User: A tyrosine ringed by binder side chains marks the site on this target, a fimbrial protein from Enterobacteriaceae.

The target sequence is: MQGAIVSKACDIAMESRYQSIKMPDDTVGIMKRTGEGITKPFSIHLVNCTFDNGDPDSAPWHFLQVTFDGANDEGLFAVTGEAKGVALEIASKNGEQIYPGKPQSYTEISTDDIRLDYTLRLKANHEDLRPGGYSSVIKYRIDYF

The starting minibinder, 64 residues long, is: QSLDDLKNIFFLAIGGRLSDDNPDNAVDKVKIIEKETEKEIEVTFEFYNKYGKLLDRITVTIPL

A model of the two together, with the target as the first chain:
Amino acid sequence: MQGAIVSKACDIAMESRYQSIKMPDDTVGIMKRTGEGITKPFSIHLVNCTFDNGDPDSAPWHFLQVTFDGANDEGLFAVTGEAKGVALEIASKNGEQIYPGKPQSYTEISTDDIRLDYTLRLKANHEDLRPGGYSSVIKYRIDYF
Amino acid sequence: QSLDDLKNIFFLAIGGRLSDDNPDNAVDKVKIIEKETEKEIEVTFEFYNKYGKLLDRITVTIPL
Repeated sequence: MQGAIVSKACDIAMESRYQSIKMPDDTVGIMKRTGEGITKPFSIHLVNCTFDNGDPDSAPWHFLQVTFDGANDEGLFAVTGEAKGVALEIASKNGEQIYPGKPQSYTEISTDDIRLDYTLRLKANHEDLRPGGYSSVIKYRIDYF
Repeated sequence: QSLDDLKNIFFLAIGGRLSDDNPDNAVDKVKIIEKETEKEIEVTFEFYNKYGKLLDRITVTIPL
């Protein structure tokens, strides 16, 4: 019997597989003073969630766990581009910082439609600040239990 | 590995600007280019300003 580990309790629309986020403009002056940029909310929208896996002989899925991963800049997500001295923070809705490669707390699968809310903001990484554009690609994965 | 594993992997393409620079360096659009082979998926993210100038290109590879 083949043991394939395929755990998926929810779907995501194809166009949502790659989410694009335009950050608000931040200034070098405010970054020097506070170390923190303007917060930008974003969400992961999961649809067609099932409470069972379609197999009556197995336990239903109860929880999901999100892991964000990308280049690590001392706990922040590294950026590329002309801007220097900054990196991206992802936080959960309740303000807890999310670290590259660290799984988040479990989220209960209680409905067939789940919205996971997060925020992004630019933060000083304590290197010399340089203005300019910046970009990043952050991977995330969702595991079900 | 199966294609179902790929359904659990997603991407955020994030672009912005730190001011005191030309506003034309601000990211406005992202183009996504997928290239699949038998062994991997290569995903390229191209970041453009509002005039269509390429500002950055980032490529990630997902093994199959």

How do they fit together?

Expert: All structures and outcomes here are computed predictions, and real binding may differ. That tyrosine is target Y18. The binder's first strand, I9 to L18, lies between two target strands and forms backbone hydrogen bonds with both, while its other strands cover Y18 and nearby surface.

User: Is the binder edit G15F beneficial, detrimental, or neutral?

Expert: G15F is predicted to be highly beneficial and is carried forward. Like glycine, the phenylalanine makes backbone bonds with target I21 and M23. Elsewhere, binder R17 gains contact with target G132 and G133 and binder S19 bonds to target V28, while some packing earlier in the strand disappears. The gain may reflect how the whole strand settles.

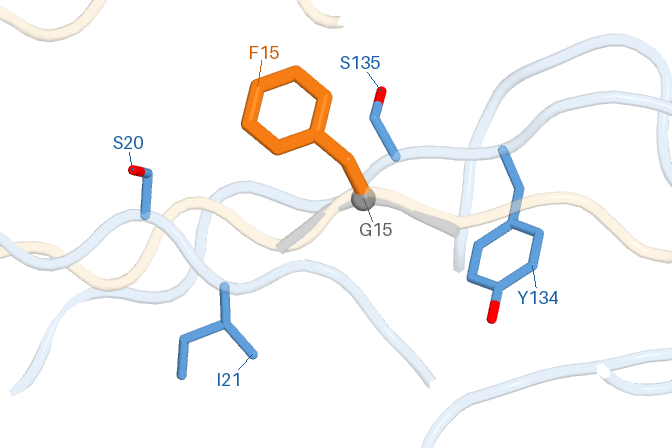
G15F beside target I21 and S135, with the old side chain gray, the new one orange and target residues blue. In every panel, a dashed line is a polar contact in that particular model; the description keeps to bonds found in a majority of the models.

User: Does R17F/I58V cost any predicted binding?

Expert: No, it gains predicted binding and becomes the running best. Binder F17 lies against target G132 and G133, as arginine does. In the fourth strand, V58 keeps target G133 and Y134 and adds S135. A flat ring may suit the exposed glycine backbone, but neither edit can be credited alone.

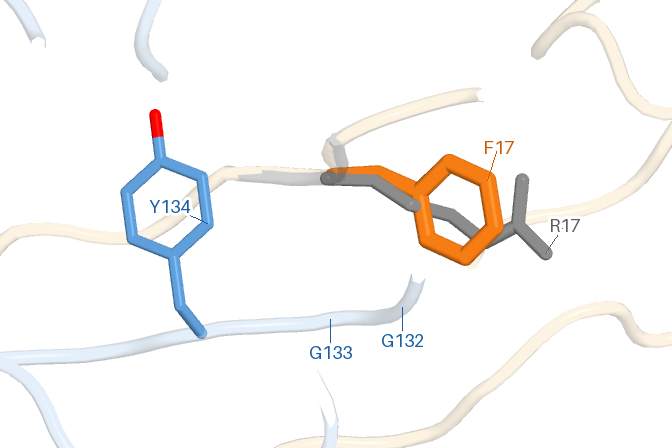
R17F beside target G132, G133 and Y134.

User: Were the binder to carry L12A/A13I, how would it fare?

Expert: Likely on par with the running best, which stays. Alanine keeps the backbone bond to target I138 but gives up leucine's packing, including against target F42, F68 and Y140. Isoleucine adds contact with target Y18, so loss and gain may cancel.

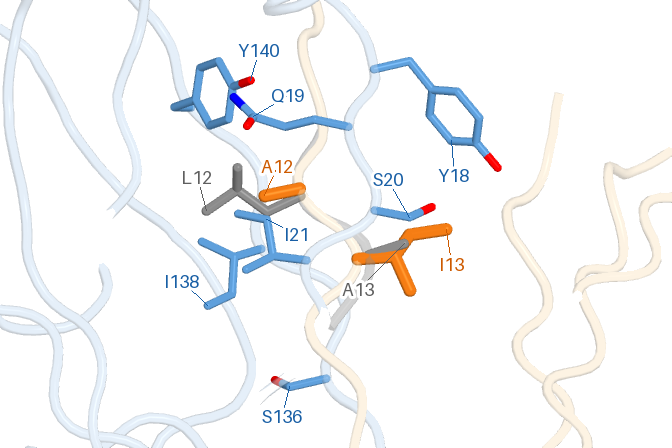
L12A/A13I among target Y18, I138 and Y140.

User: Which label fits F15R/F17V?

Expert: Strongly detrimental, by prediction. Binder R15 loses the ring's contact with target S135 and puts a positive charge near target K22, while V17 only grazes the target glycines. Repulsion and poorer packing could both contribute.

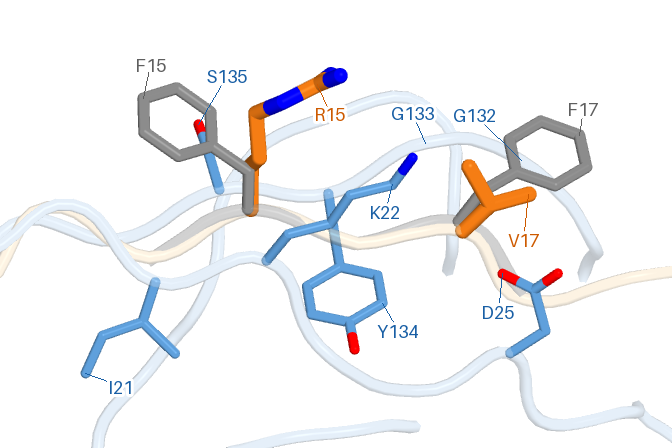
F15R/F17V near target K22, G132, G133 and S135.

User: Does F15G/L18F cost anything?

Expert: Yes, much predicted binding is lost. In the running best, F15 touches target S135, and L18 nestles among target residues including V28, A83, V86 and P131. The variant cannot be placed reliably. A ring might crowd that pocket, but the edits' effects are inseparable.

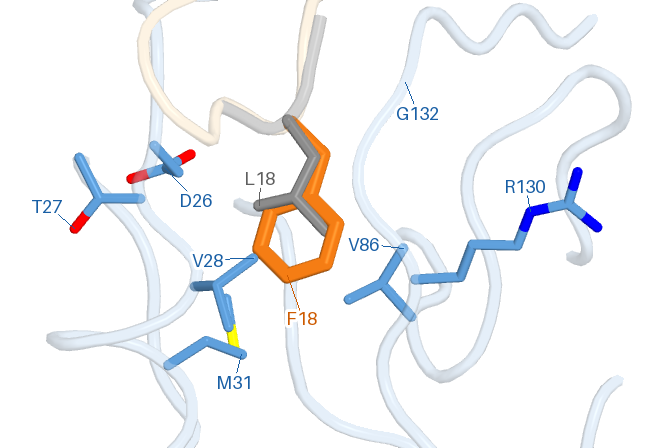
L18F near target V28, M31 and V86.

User: How would I9M/V60I fare?

Expert: Likely far worse than the running best. Binder M9 still touches target K139, and I60, in the fourth strand, keeps target V137 and adds S135. These small changes do not explain the drop.

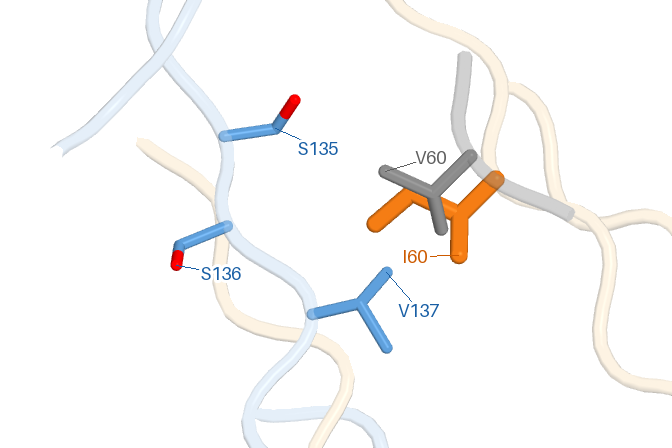
V60I beside target S135, S136 and V137.

User: How would you label I14H/G16M?

Expert: Strongly detrimental in the prediction, with no dependable placement. Binder I14 normally sits among target M23, L88, L120 and I138, and G16 bonds to the backbone of target Y134. Polar histidine may suit that oily pocket poorly, and methionine may lack room.

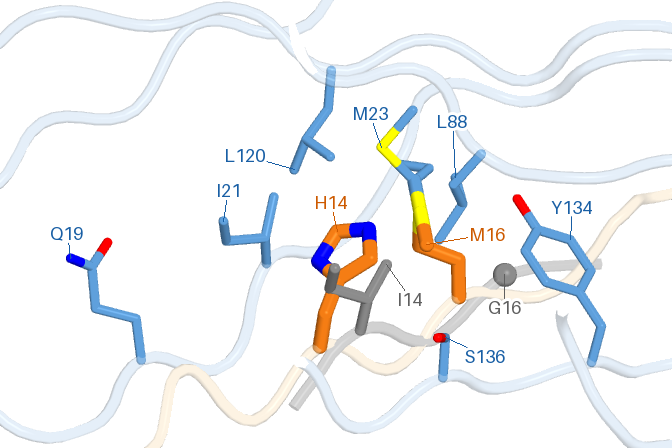
I14H/G16M among target M23, L88, L120 and Y134.

User: Is there a cost to I14F/F15G?

Expert: No, predicted binding improves, and this becomes the running best. Binder F14 keeps target L88 and I138, trading M23 and L120 for I21 and S136. Binder G15 retains its backbone bonds but loses target S135. Since glycine is the poorer choice alongside I14, the new ring plausibly compensates, though I14F is never seen alone.

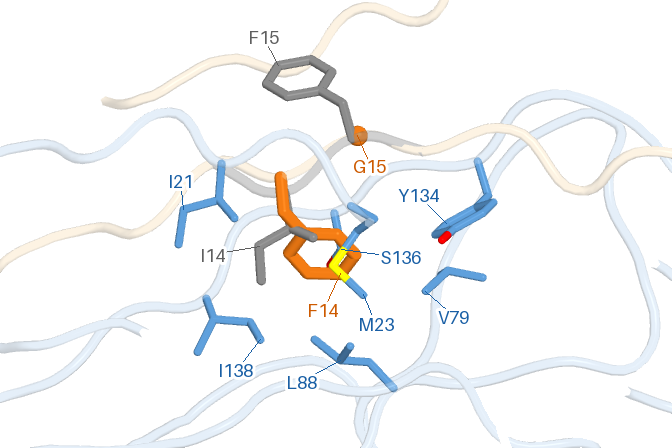
I14F/F15G among target I21, L88, S136 and I138.

User: Were the binder to carry F10V, how would it compare?

Expert: Likely level with the running best, so F10 stays. Valine keeps the contacts with target I12, R17 and Y140, including the backbone bond to Y140, suggesting that a smaller hydrophobic side chain suffices.

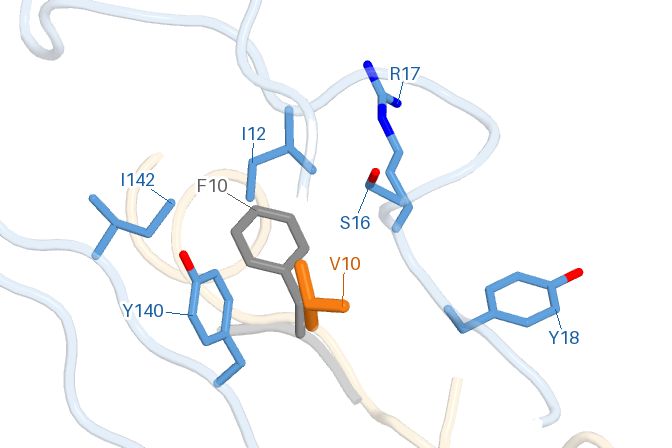
F10V beside target I12, R17 and Y140.

User: Is D4L beneficial, detrimental, or neutral?

Expert: It is predicted to be severely detrimental. Binder D4, in the opening helix, only brushes target S7, yet the leucine variant has no reliable placement. The contacts do not explain this, although aspartate can stabilize the start of a helix.

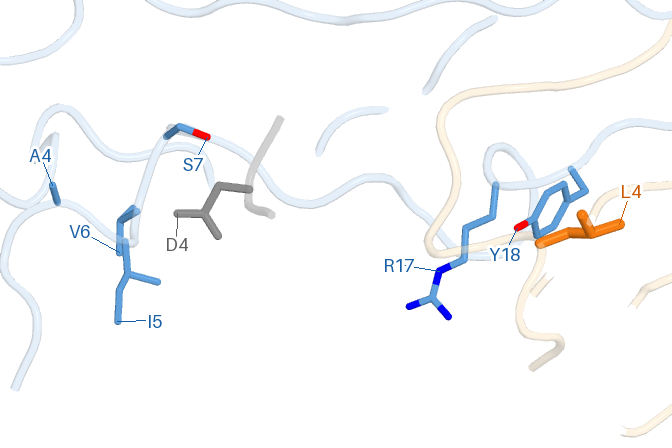
D4L, overlaid on the earlier design's pose, near target V6 and S7.

User: Does N8I/G16Y cost anything?

Expert: Yes, predicted binding falls sharply. At the helix's end, I8 loses asparagine's hydrogen bonds to target I142. Binder Y16 touches target G132 and G133 but lacks glycine's bond to Y134. The binder shifts, with I9 replacing F10 as the backbone partner of target Y140. Either edit might disturb the strand's alignment.

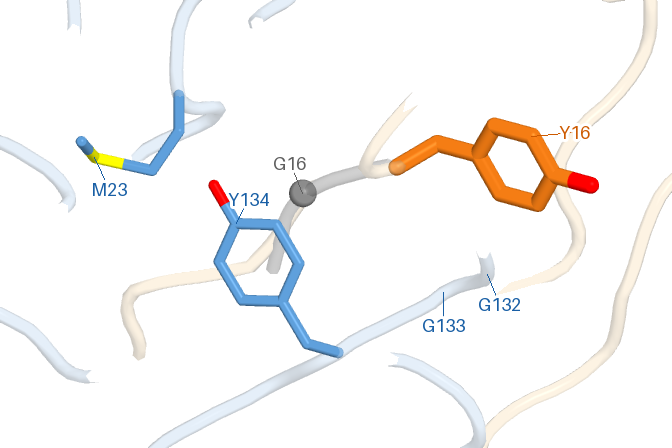
G16Y near target M23, G132, G133 and Y134.

User: How would the binder do with I9R/L18V?

Expert: Likely worse than the running best. Arginine loses isoleucine's contact with target K139, perhaps because both it and lysine are positive. The shorter V18 stays in its pocket and gains target Y134, but loses D26 and V86. Either change could be responsible.

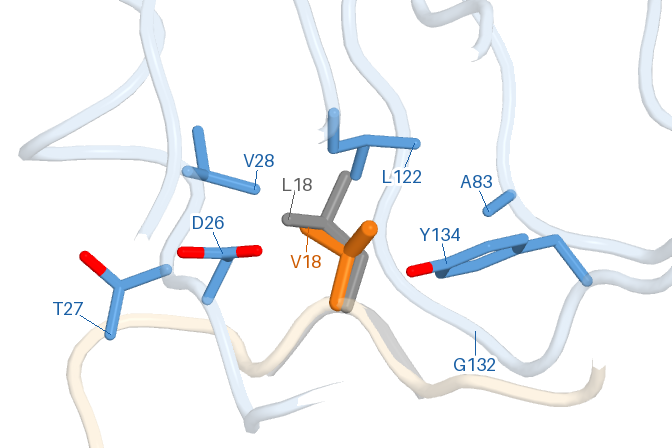
L18V among target V28, A83 and Y134.

User: What label does D4H get?

Expert: Strongly detrimental, as modelled. Aspartate's faint contact with target S7 again gives way to an uncertain placement. With leucine and histidine both faring badly, aspartate may matter through its charge or its effect on the helix.

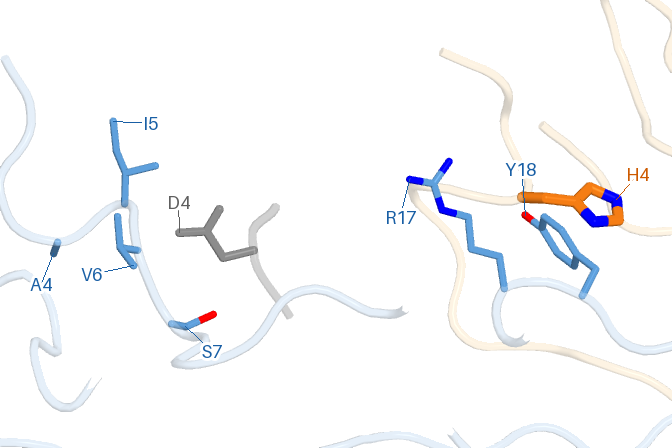
D4H, overlaid on the earlier design's pose, near target V6 and S7.

User: Does D4S/F14I carry a cost?

Expert: Yes, a large one in predicted binding. Serine only skims target V6 and S7. Isoleucine regains target M23 and L120 and loses packing against S136, so touching more residues is no guarantee of improvement. The result fits the sensitivity at binder D4, but removing the ring may also matter.

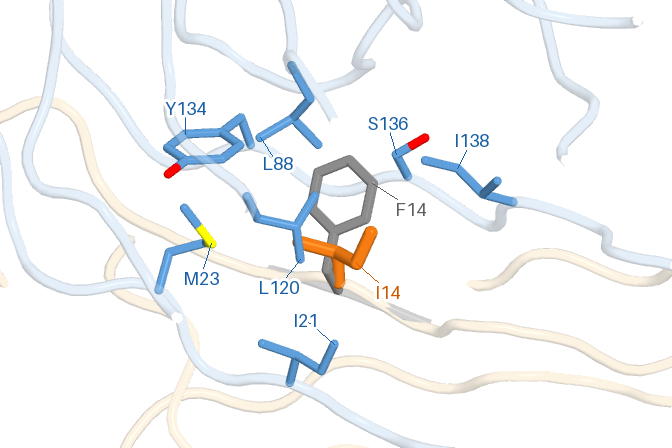
F14I among target M23, L88, L120 and S136.

User: Were the binder to carry L18N, how would it fare?

Expert: Likely far worse than the running best. Asparagine abandons leucine's pocket contacts and its backbone bond to target G132, pairing instead with target D26 and V28. The binder shifts, and F10 loses its bond to target Y140. This suggests that leucine anchors the strand in register.

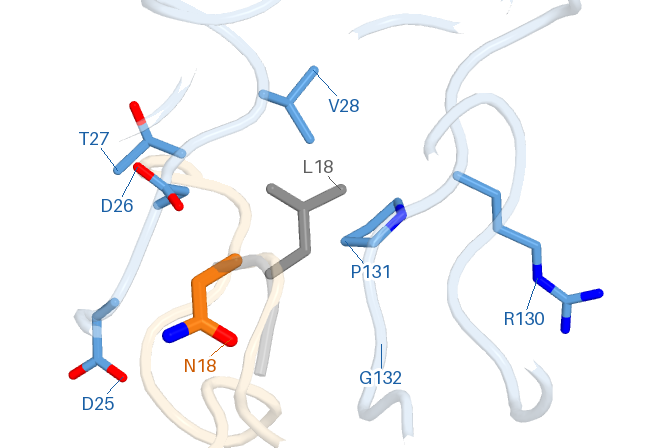
L18N near target D26, V28, P131 and G132.

User: Which label suits F10V/I62F?

Expert: Detrimental, by prediction. Binder V10 keeps its contacts. In the fourth strand, F62 retains target Y18 and reaches V137, which binder F11 stops touching. Because F10V alone is about neutral, I62F is the likelier cause, perhaps by displacing F11.

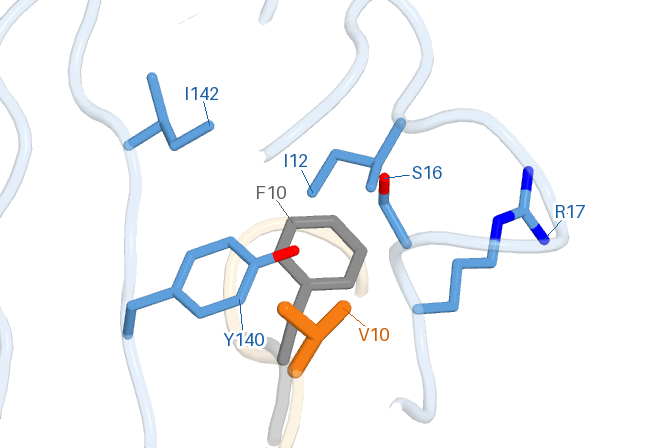
F10V near target I12, R17 and Y140.

User: Which design is best overall?

Expert: The one carrying I14F/R17F/I58V, with position 15 back at glycine. It is predicted to bind far better than the start, with a confidently modelled interface.

Its sequence is: QSLDDLKNIFFLAFGGFLSDDNPDNAVDKVKIIEKETEKEIEVTFEFYNKYGKLLDRVTVTIPL

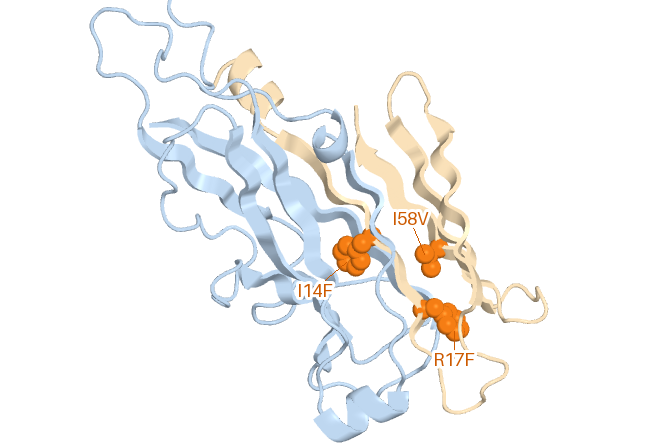
The whole final complex, with the target pale blue, the binder pale orange and side chains that differ from the start as orange spheres.

User: What does this target want from a binder?

Expert: The predictions favor a strand hydrogen-bonded along both edges and anchored by hydrophobic side chains. On the binder, that means leucine at 18, phenylalanine at 14 when 15 is glycine, and phenylalanine at 15 when 14 is isoleucine. F17 and V58 are favored as a pair, while position 10 accepts phenylalanine or valine.

They also favor keeping binder D4, despite its slight contact. Less certainly, since the evidence comes from paired edits, they support retaining N8, I9, G16, V60 and I62. They argue against polar residues in the hydrophobic pockets, bulk at binder position 16, and positive charges beside target K22 or K139.